Mutating a nanobody against an archaeal PadR domain

The target is an archaeal protein containing the N-terminal domain of a PadR transcription regulator. Its site combines helix surfaces with neighboring strand and loop residues, presenting aromatic, aliphatic and charged side chains.

Target sequence: MKRGRPVSSQIRQNIIEILYFLGKSYGYDIYKVYMAVFPKITMRSVYYQLRKGVELEELKVERVIKEKGNYSWGSEAEKIYYKLGANAKPSGDKRIREYLEKIGKHGKD

Starting nanobody, 122 residues: QVQLQESGGGLVQAGGSLRLSCAASGTLFSLAVLGWYRQAPGKERELVASINSDGYTVYADSVKGRFTISRDNAKNTVYLQMNSLKPEDTAVYYCAVLVILLRRGLTVYDYWGQGTQVTVSS

A model of the two together, with the target as the first chain:
């Protein structure tokens, strides 16, 4: 008999599902997709679960990219890109595919 | 632009095996999430298996352990190995692009093959 997963592990599973379709992405991008598809969470929760996912090898850091800021800002911003790790077990949650399809169709309008 | 063409369908006895192939044209195959769908008469089309650009796979519960999806990016081809076939596997099988993610402006996929019939007799 299987027990239900804790809320925090469901958040991480949802992130795994997002990355299954995106391939790789960074925290704010993952957060935006999450907020469009699943019950609302905080950005802090996303970063906590990303860090936990790397610790558990469900996720891995793909690379760290420094991006140039605005001209007036003149600084670089660091983006940490994540992808699925060896222990990820995606199920192919169709809610994410459906969302991605919707924003593609909307962009053509 | 992507064009998809399935092959490998046919008639097979229950317990038998078939291997479906889907040849794709286009420059973005290696970036795509690809899948096999099936549709039996009077039923909605359902996802059978998908494979992402890094090779992670997802299967419908009804085919887990019997079907294996794979891809060969050098040949622009995705495969579905179907073992231990059952009469309820009878359907038209479609290859499809589920997602191609080039940029934040996701391209909606409506790229489908023509379908290949699989018939499993008891």
């Amino acid at each position: 008999m299987k027990r239900g997963r804790p809320v925090s592990s469901q958040i991480r599973q949802n992130i795994i599902e997002i990355l299954y379709f995106l391939g790789k992405s960074y925290g704010y991008d993952i957060y935006k997709v999450y907020m469009a598809v699943f019950p609302k969470i905080t950005m802090r929760s996303v970063y906590y679960q990303l860090r936990k996912g790397v610790e558990l090898e469900e996720l891995k850091v793909e690379r760290v990219i420094k991006e140039k800021g605005n001209y007036s800002w003149g600084s670089e911003a660091e983006k940490i890109y994540y992808k699925l790790g060896a222990n990820a077990k995606p199920s192919g949650d169709k809610r994410i595919r459906e969302y991605l399809e919707k924003i593609g169709k909307h962009g053509k309008d | 632009q992507v064009q998809l063409q399935e092959s490998g369908g046919g008639l097979v006895q229950a317990g038998g095996s078939l291997r479906l192939s889907c040849a794709a044209s286009g420059t973005l195959f290696s970036l795509a999430v690809l899948g096999w769908y099936r549709q039996a008469p009077g039923k909605e089309r359902e996802l059978v298996a998908s494979i992402n650009s890094d090779g992670y796979t997802v299967y419908a519960d009804s085919v887990k352990g019997r079907f294996t999806i794979s891809r060969d990016n050098a040949k622009n081809t995705v495969y579905l190995q179907m073992n231990s076939l059952k009469p309820e596997d009878t359907a038209v099988y479609y290859c499809a692009v589920l997602v191609i993610l080039l940029r934040r402006g996701l391209t909606v996929y409506d790229y489908w093959g023509q379908g290949t019939q699989v018939t499993v007799s008891s």

Every complex described here is a model, and every binding outcome is a prediction from such models rather than a measurement. Numbering runs sequentially along each chain and follows no antibody scheme.

At the start, the nanobody's CDR2 loop gathers around target Tyr20, while CDR3 lies against target Phe21, Leu22, Arg97, Leu100 and Glu101. Mutations are always in the nanobody, and each design is compared with the parent, meaning the best design so far.

The first design changes tyrosine 56 to tryptophan in CDR2. The tyrosine packs against target Tyr20, Leu84 and Pro90 and hydrogen-bonds to the backbone of Leu84 and Gly85. Predicted affinity is about the same, and the parent stays. In a shifted pose, tryptophan adds packing on target Gly85 and Ala88 but lacks the hydrogen bonds, perhaps an even trade.

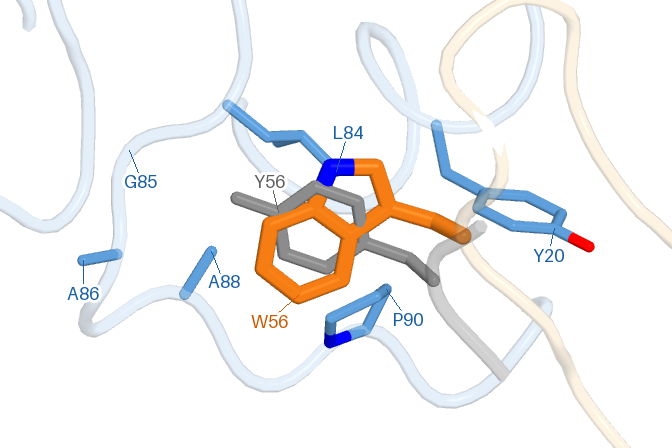
Tyrosine 56 to tryptophan near target Tyr20, Leu84 and Pro90, with the old side chain gray, the new one orange and target residues blue. Each close-up shows one of several predicted models, with close polar atoms joined by dashes; some don't hold up in repeat predictions, and the text doesn't count them.

Next come asparagine 52 to threonine, valine 58 to methionine and leucine 106 to threonine. In CDR2, Asn52 packs on target Tyr20 and hydrogen-bonds to its backbone, and Val58 covers target Tyr20 and the Pro90 to Gly92 loop. Leu106, in CDR3, touches target Leu100. The combination is computed to be strongly unfavorable and is dropped. No reliable complex emerges, and the mutations cannot be judged separately.

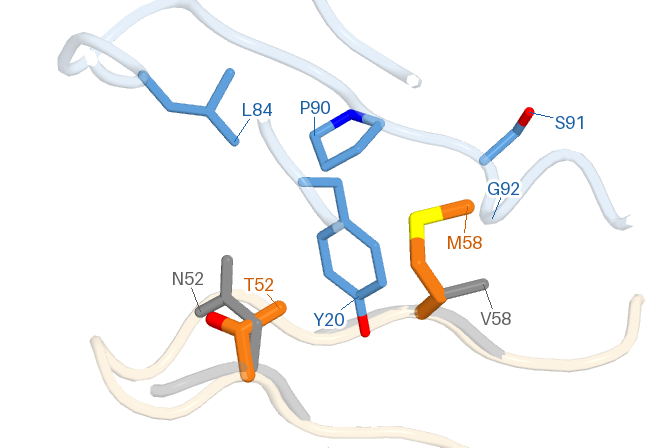
Valine 58 to methionine and asparagine 52 to threonine, overlaid on the parent's pose near target Tyr20 and Pro90.

Asparagine 52 to proline alters only the residue bonded to the target Tyr20 backbone. Predicted affinity is far lower, so the parent stands. The nanobody cannot be placed with confidence, plausibly because proline donates no hydrogen bond and constrains the loop.

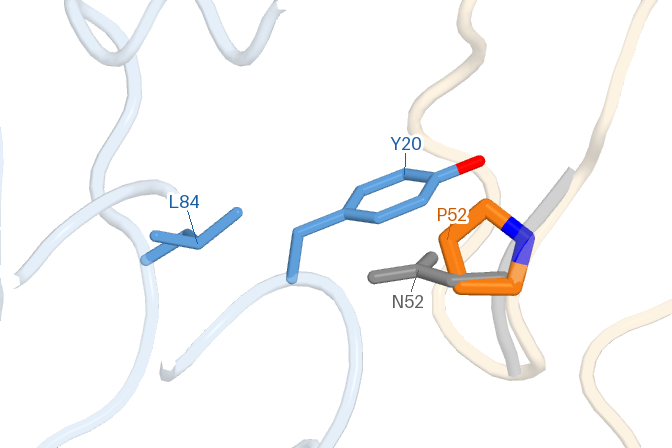
Asparagine 52 to proline, overlaid on the parent's pose beside target Tyr20 and Leu84.

Leucine 101 to valine shortens a CDR3 side chain resting on target Leu22. This is computed to be favorable, and the design becomes the parent. Valine touches the same leucine, so the contacts do not explain the gain.

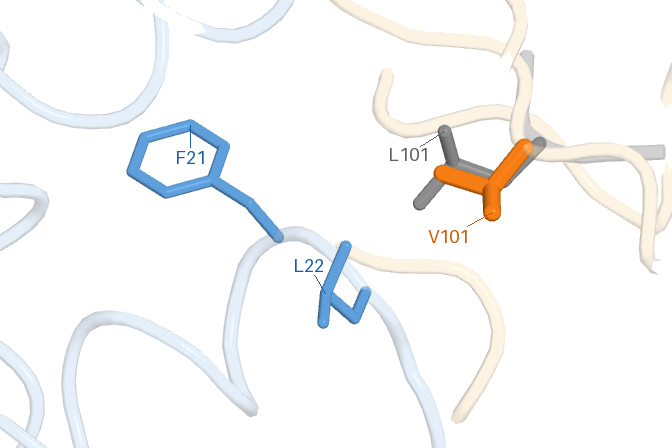
Leucine 101 to valine beside target Phe21 and Leu22.

Another design pairs asparagine 52 to isoleucine with valine 58 to serine. Both original residues contact target Tyr20, and the valine also meets the target's Pro90 loop. Predicted affinity falls sharply, and neither mutation is kept. The model finds no dependable pose; losing a polar bond and a nonpolar surface could each contribute.

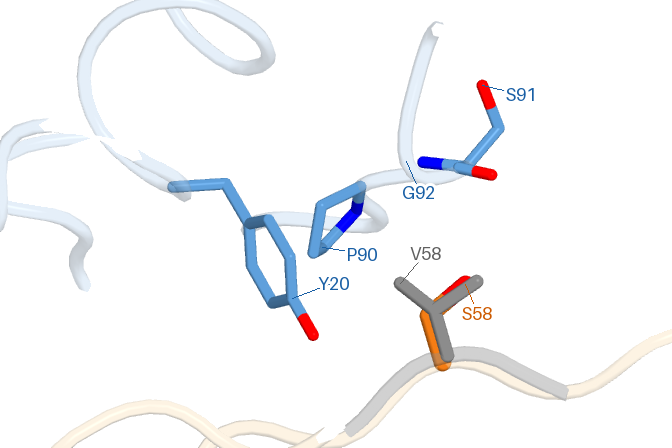
Valine 58 to serine, overlaid on the parent's pose near target Tyr20, Pro90, Ser91 and Gly92.

Valine 33 to alanine, leucine 98 to phenylalanine and tyrosine 109 to lysine enter together. Val33, in CDR1, packs on target Phe21. In CDR3, Leu98 lies on target Arg97, and Tyr109 has no lasting partner. The set is computed to be unfavorable and is discarded. The pose moves: alanine only grazes target Tyr20 and Phe21, phenylalanine settles on target Leu100 and Glu101, and lysine finds no steady contact. Thinner cover over Phe21 may matter, though CDR3 also rearranges its packing.

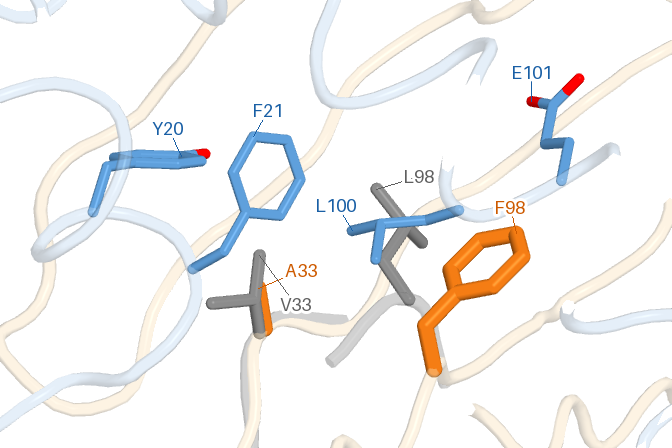
Leucine 98 to phenylalanine and valine 33 to alanine near target Phe21, Leu100 and Glu101, with the parent overlaid on the new pose.

The following design carries asparagine 52 to arginine, threonine 57 to methionine and valine 108 to tryptophan. Asn52 bonds to target Tyr20, Thr57 only brushes it, and Val108 packs on target Leu100 and Glu101. Predicted affinity is much lower, leaving the parent in place. There is no trustworthy pose to inspect, but the loss of Asn52 could be enough.

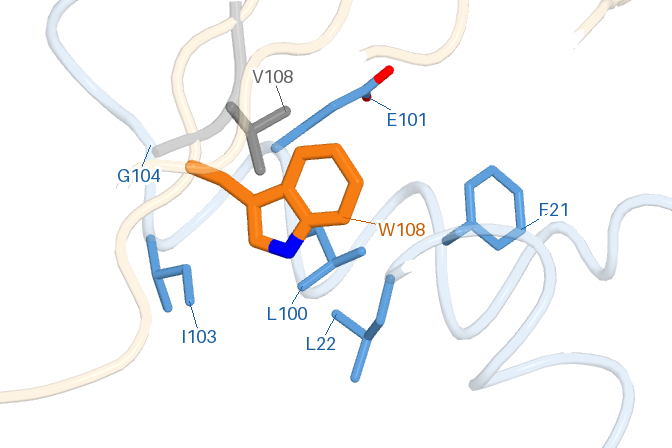
Valine 108 to tryptophan near target Leu100, Glu101 and Ile103.

Leucine 106 to asparagine puts a polar group where the parent touches target Leu100 and Ile103. The computed effect is neutral, and the leucine stays. Asparagine makes no steady contact, suggesting that this patch of packing contributes little.

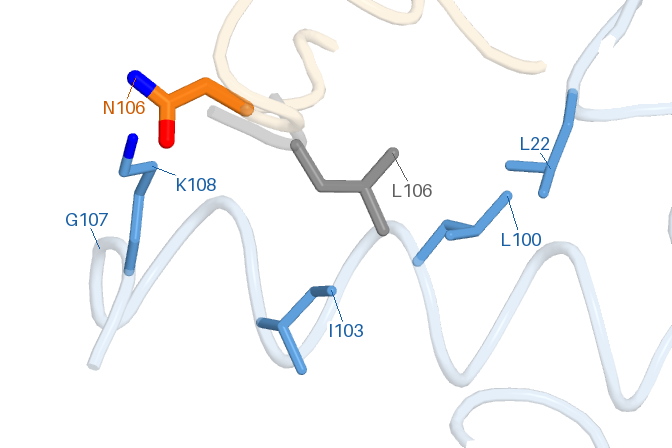
Leucine 106 to asparagine near target Leu100 and Ile103.

Threonine 57 to histidine is combined with aspartate 110 to arginine. The threonine skims target Tyr20, while the aspartate, in CDR3, sits near the like-charged target Glu101. Predicted affinity is higher, and both mutations pass into the new parent. Histidine still only skims Tyr20. Arginine packs on Glu101, and its backbone hydrogen-bonds to the backbone of target Lys105 and Gly107. The pose shifts, bringing nanobody Ile100 onto target Phe21 and taking nanobody Val101 off target Leu22. Relief of charge repulsion may help, but neither mutation is tested alone.

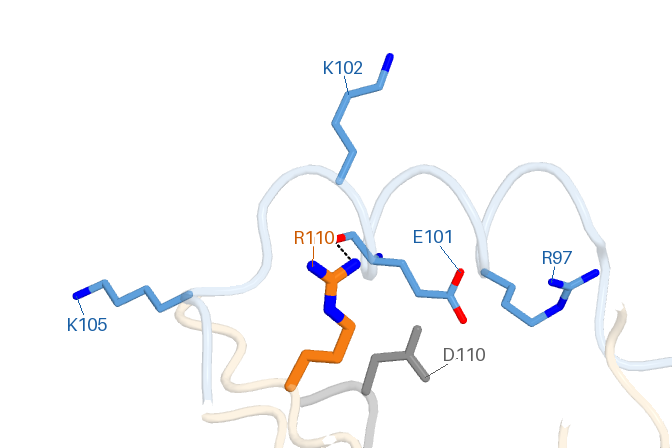
Aspartate 110 to arginine near target Arg97, Glu101 and Lys105.

Tyrosine 56 to tryptophan now accompanies arginine 110 to aspartate. The tyrosine packs on target Tyr20, Leu84 and Pro90 and bonds to the Gly85 backbone; the arginine lies on target Glu101, with backbone bonds to Lys105 and Gly107. The pair is computed to be highly unfavorable and is set aside. Tryptophan packs as it did before, without the hydrogen bond. Aspartate makes only glancing contact with the target's C-terminal tail, and nanobody Ile100 and Leu102 leave target Phe21 and Leu22. Since tryptophan was neutral earlier, a loosened CDR3 is a plausible cause.

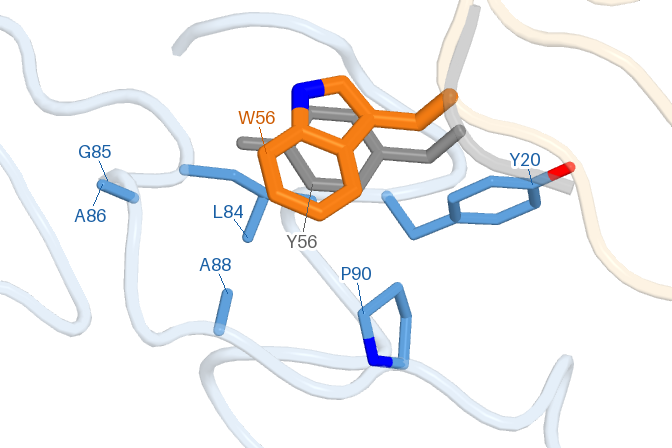
Tyrosine 56 to tryptophan among target Tyr20, Leu84, Gly85 and Pro90.

Serine 50 to glycine, valine 58 to threonine and tyrosine 111 to phenylalanine make up the next design. Ser50 hydrogen-bonds to target Tyr20, Val58 covers that ring and the target's Pro90 loop, and Tyr111 rests on target Gly107. Predicted affinity drops steeply, and the parent is retained. Glycine hardly reaches Tyr20, threonine loses Pro90, and phenylalanine has no stable partner. The missing bonds to Tyr20 are a likely cost, though not an isolated one.

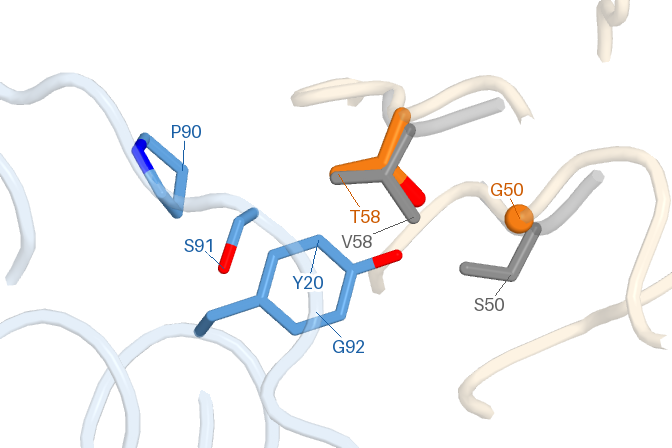
Valine 58 to threonine and serine 50 to glycine around target Tyr20 and Pro90.

Asparagine 52 to serine places a smaller polar residue at the contact with the target Tyr20 backbone. The mutation is computed to be very unfavorable and is not kept. No convincing pose forms, so polarity alone seems insufficient; the amide's reach and geometry probably matter.

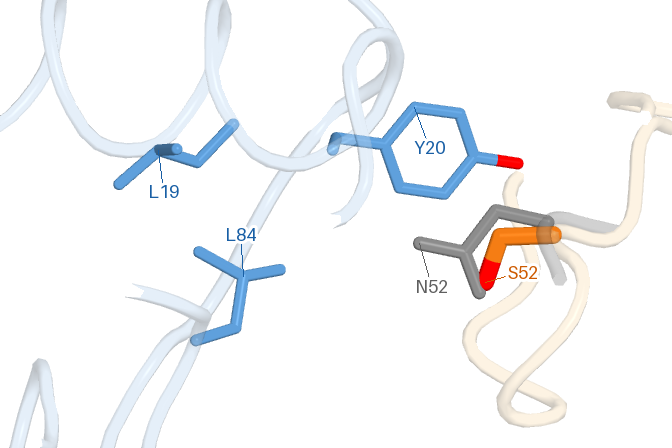
Asparagine 52 to serine, overlaid on the parent's pose beside target Leu19, Tyr20 and Leu84.

A further design makes asparagine 52 to glycine, aspartate 54 to leucine and leucine 106 to isoleucine. These positions supply a bond to target Tyr20, a salt bridge to target Lys83 and packing on target Ile103, respectively. Predicted affinity is far below that of the parent, which stays. The placement is uncertain, and with Asn52 gone the value of the salt bridge cannot be read.

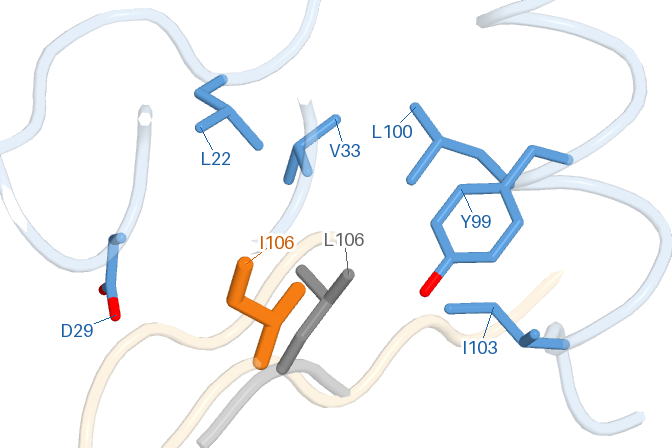
Leucine 106 to isoleucine near target Leu22, Leu100 and Ile103.

Tyrosine 56 to isoleucine, leucine 98 to methionine and arginine 110 to aspartate are introduced together. In the parent, Tyr56 spans target Tyr20, Leu84, Gly85 and Pro90, Leu98 touches target Leu100, and Arg110 meets target Glu101 and the tail. This combination is computed to be favorable and becomes the parent. Isoleucine packs on target Tyr20 and Leu84 and gains a backbone hydrogen bond involving Tyr20. Methionine stretches across target Arg97, Leu100 and Glu101. Aspartate, though near Glu101 again, now forms a salt bridge with Arg97 and keeps the backbone bond to target Lys105. Nanobody framework residue Glu44 also pairs with target Lys94. No single mutation can take the credit, but the worth of a charge at 110 appears to depend on its surroundings.

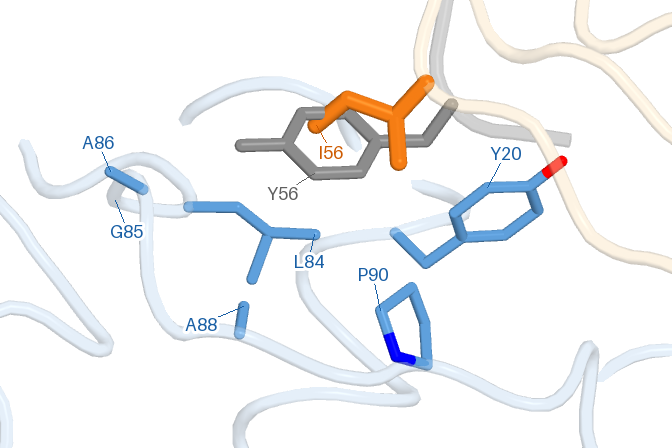
Tyrosine 56 to isoleucine near target Tyr20, Leu84 and Pro90.

Asparagine 52 to methionine replaces a residue that now engages target Tyr20 through both side chain and backbone. Predicted affinity is much lower, and the asparagine is kept. The complex is not modeled reliably, consistent with a need for the amide that nonpolar packing cannot meet.

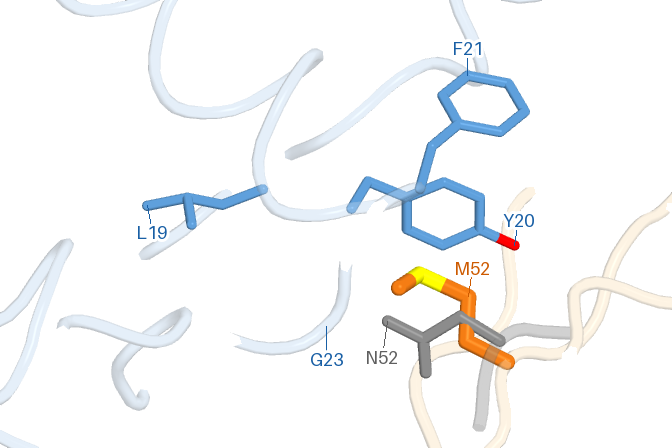
Asparagine 52 to methionine, overlaid on the parent's pose near target Leu19, Tyr20 and Phe21.

Valine 33 to lysine and asparagine 52 to tyrosine change the residues lying against target Phe21 and Tyr20. Together they are computed to be strongly unfavorable, and the parent holds. No credible pose results. Removing the amide may suffice, and a charge beside Phe21 could add to the cost.

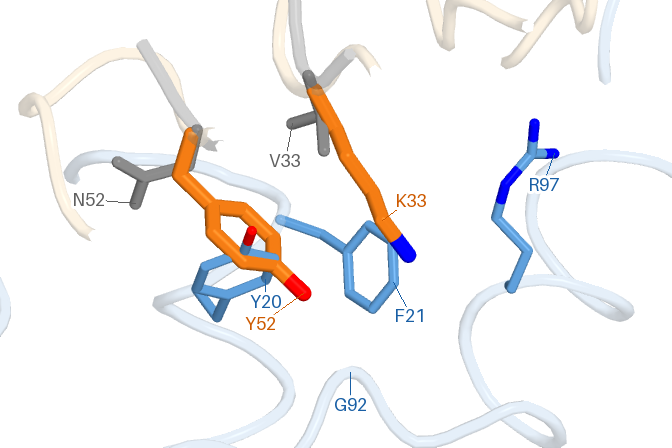
Asparagine 52 to tyrosine and valine 33 to lysine, overlaid on the parent's pose near target Tyr20, Phe21 and Arg97.

The best design overall carries tyrosine 56 to isoleucine, threonine 57 to histidine, leucine 98 to methionine and leucine 101 to valine, with position 110 back at aspartate. Its interface is modeled with confidence, and its predicted affinity is far higher than that of the starting nanobody.

Final sequence: QVQLQESGGGLVQAGGSLRLSCAASGTLFSLAVLGWYRQAPGKERELVASINSDGIHVYADSVKGRFTISRDNAKNTVYLQMNSLKPEDTAVYYCAVMVIVLRRGLTVYDYWGQGTQVTVSS

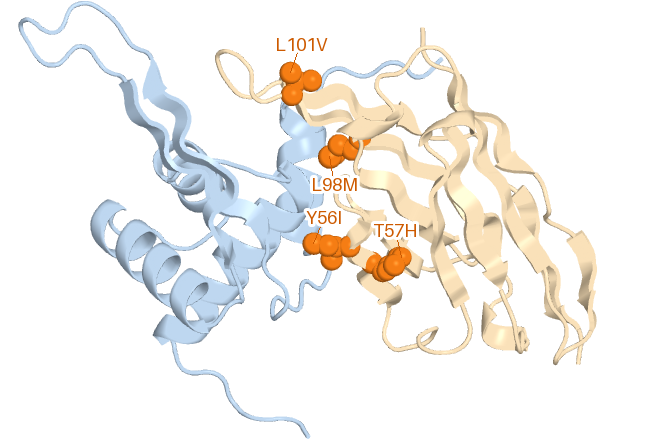
The whole final complex, with the target pale blue, the nanobody pale orange and side chains that differ from the start as orange spheres.

Above all, the predictions favor a CDR2 that surrounds target Tyr20, with hydrogen bonds from nanobody Ser50, the Ile51 backbone and Asn52, and nonpolar packing from Ile56 and Val58. Every design lacking Asn52 has far lower predicted affinity, including those with proline, serine or methionine as the only change. Position 56 is more tolerant, and tryptophan brings no computed gain there.

Beside this anchor, the favored models cover target Phe21 and Leu22 with aliphatic side chains at nanobody positions 33, 100 and 102, and lay Met98 and Val108 on the helix bearing target Leu100. Nanobody Asp54, Glu44 and Asp110 meet target Lys83, Lys94 and Arg97, although these salt bridges are not tested singly. Position 110 can hold either charge, with backbone bonding to target Lys105 shared by both improved arrangements, and the packing at position 106 seems dispensable. The predictions argue against replacing Asn52 and, less firmly, against trimming Ser50 or Val33 or making Val58 polar.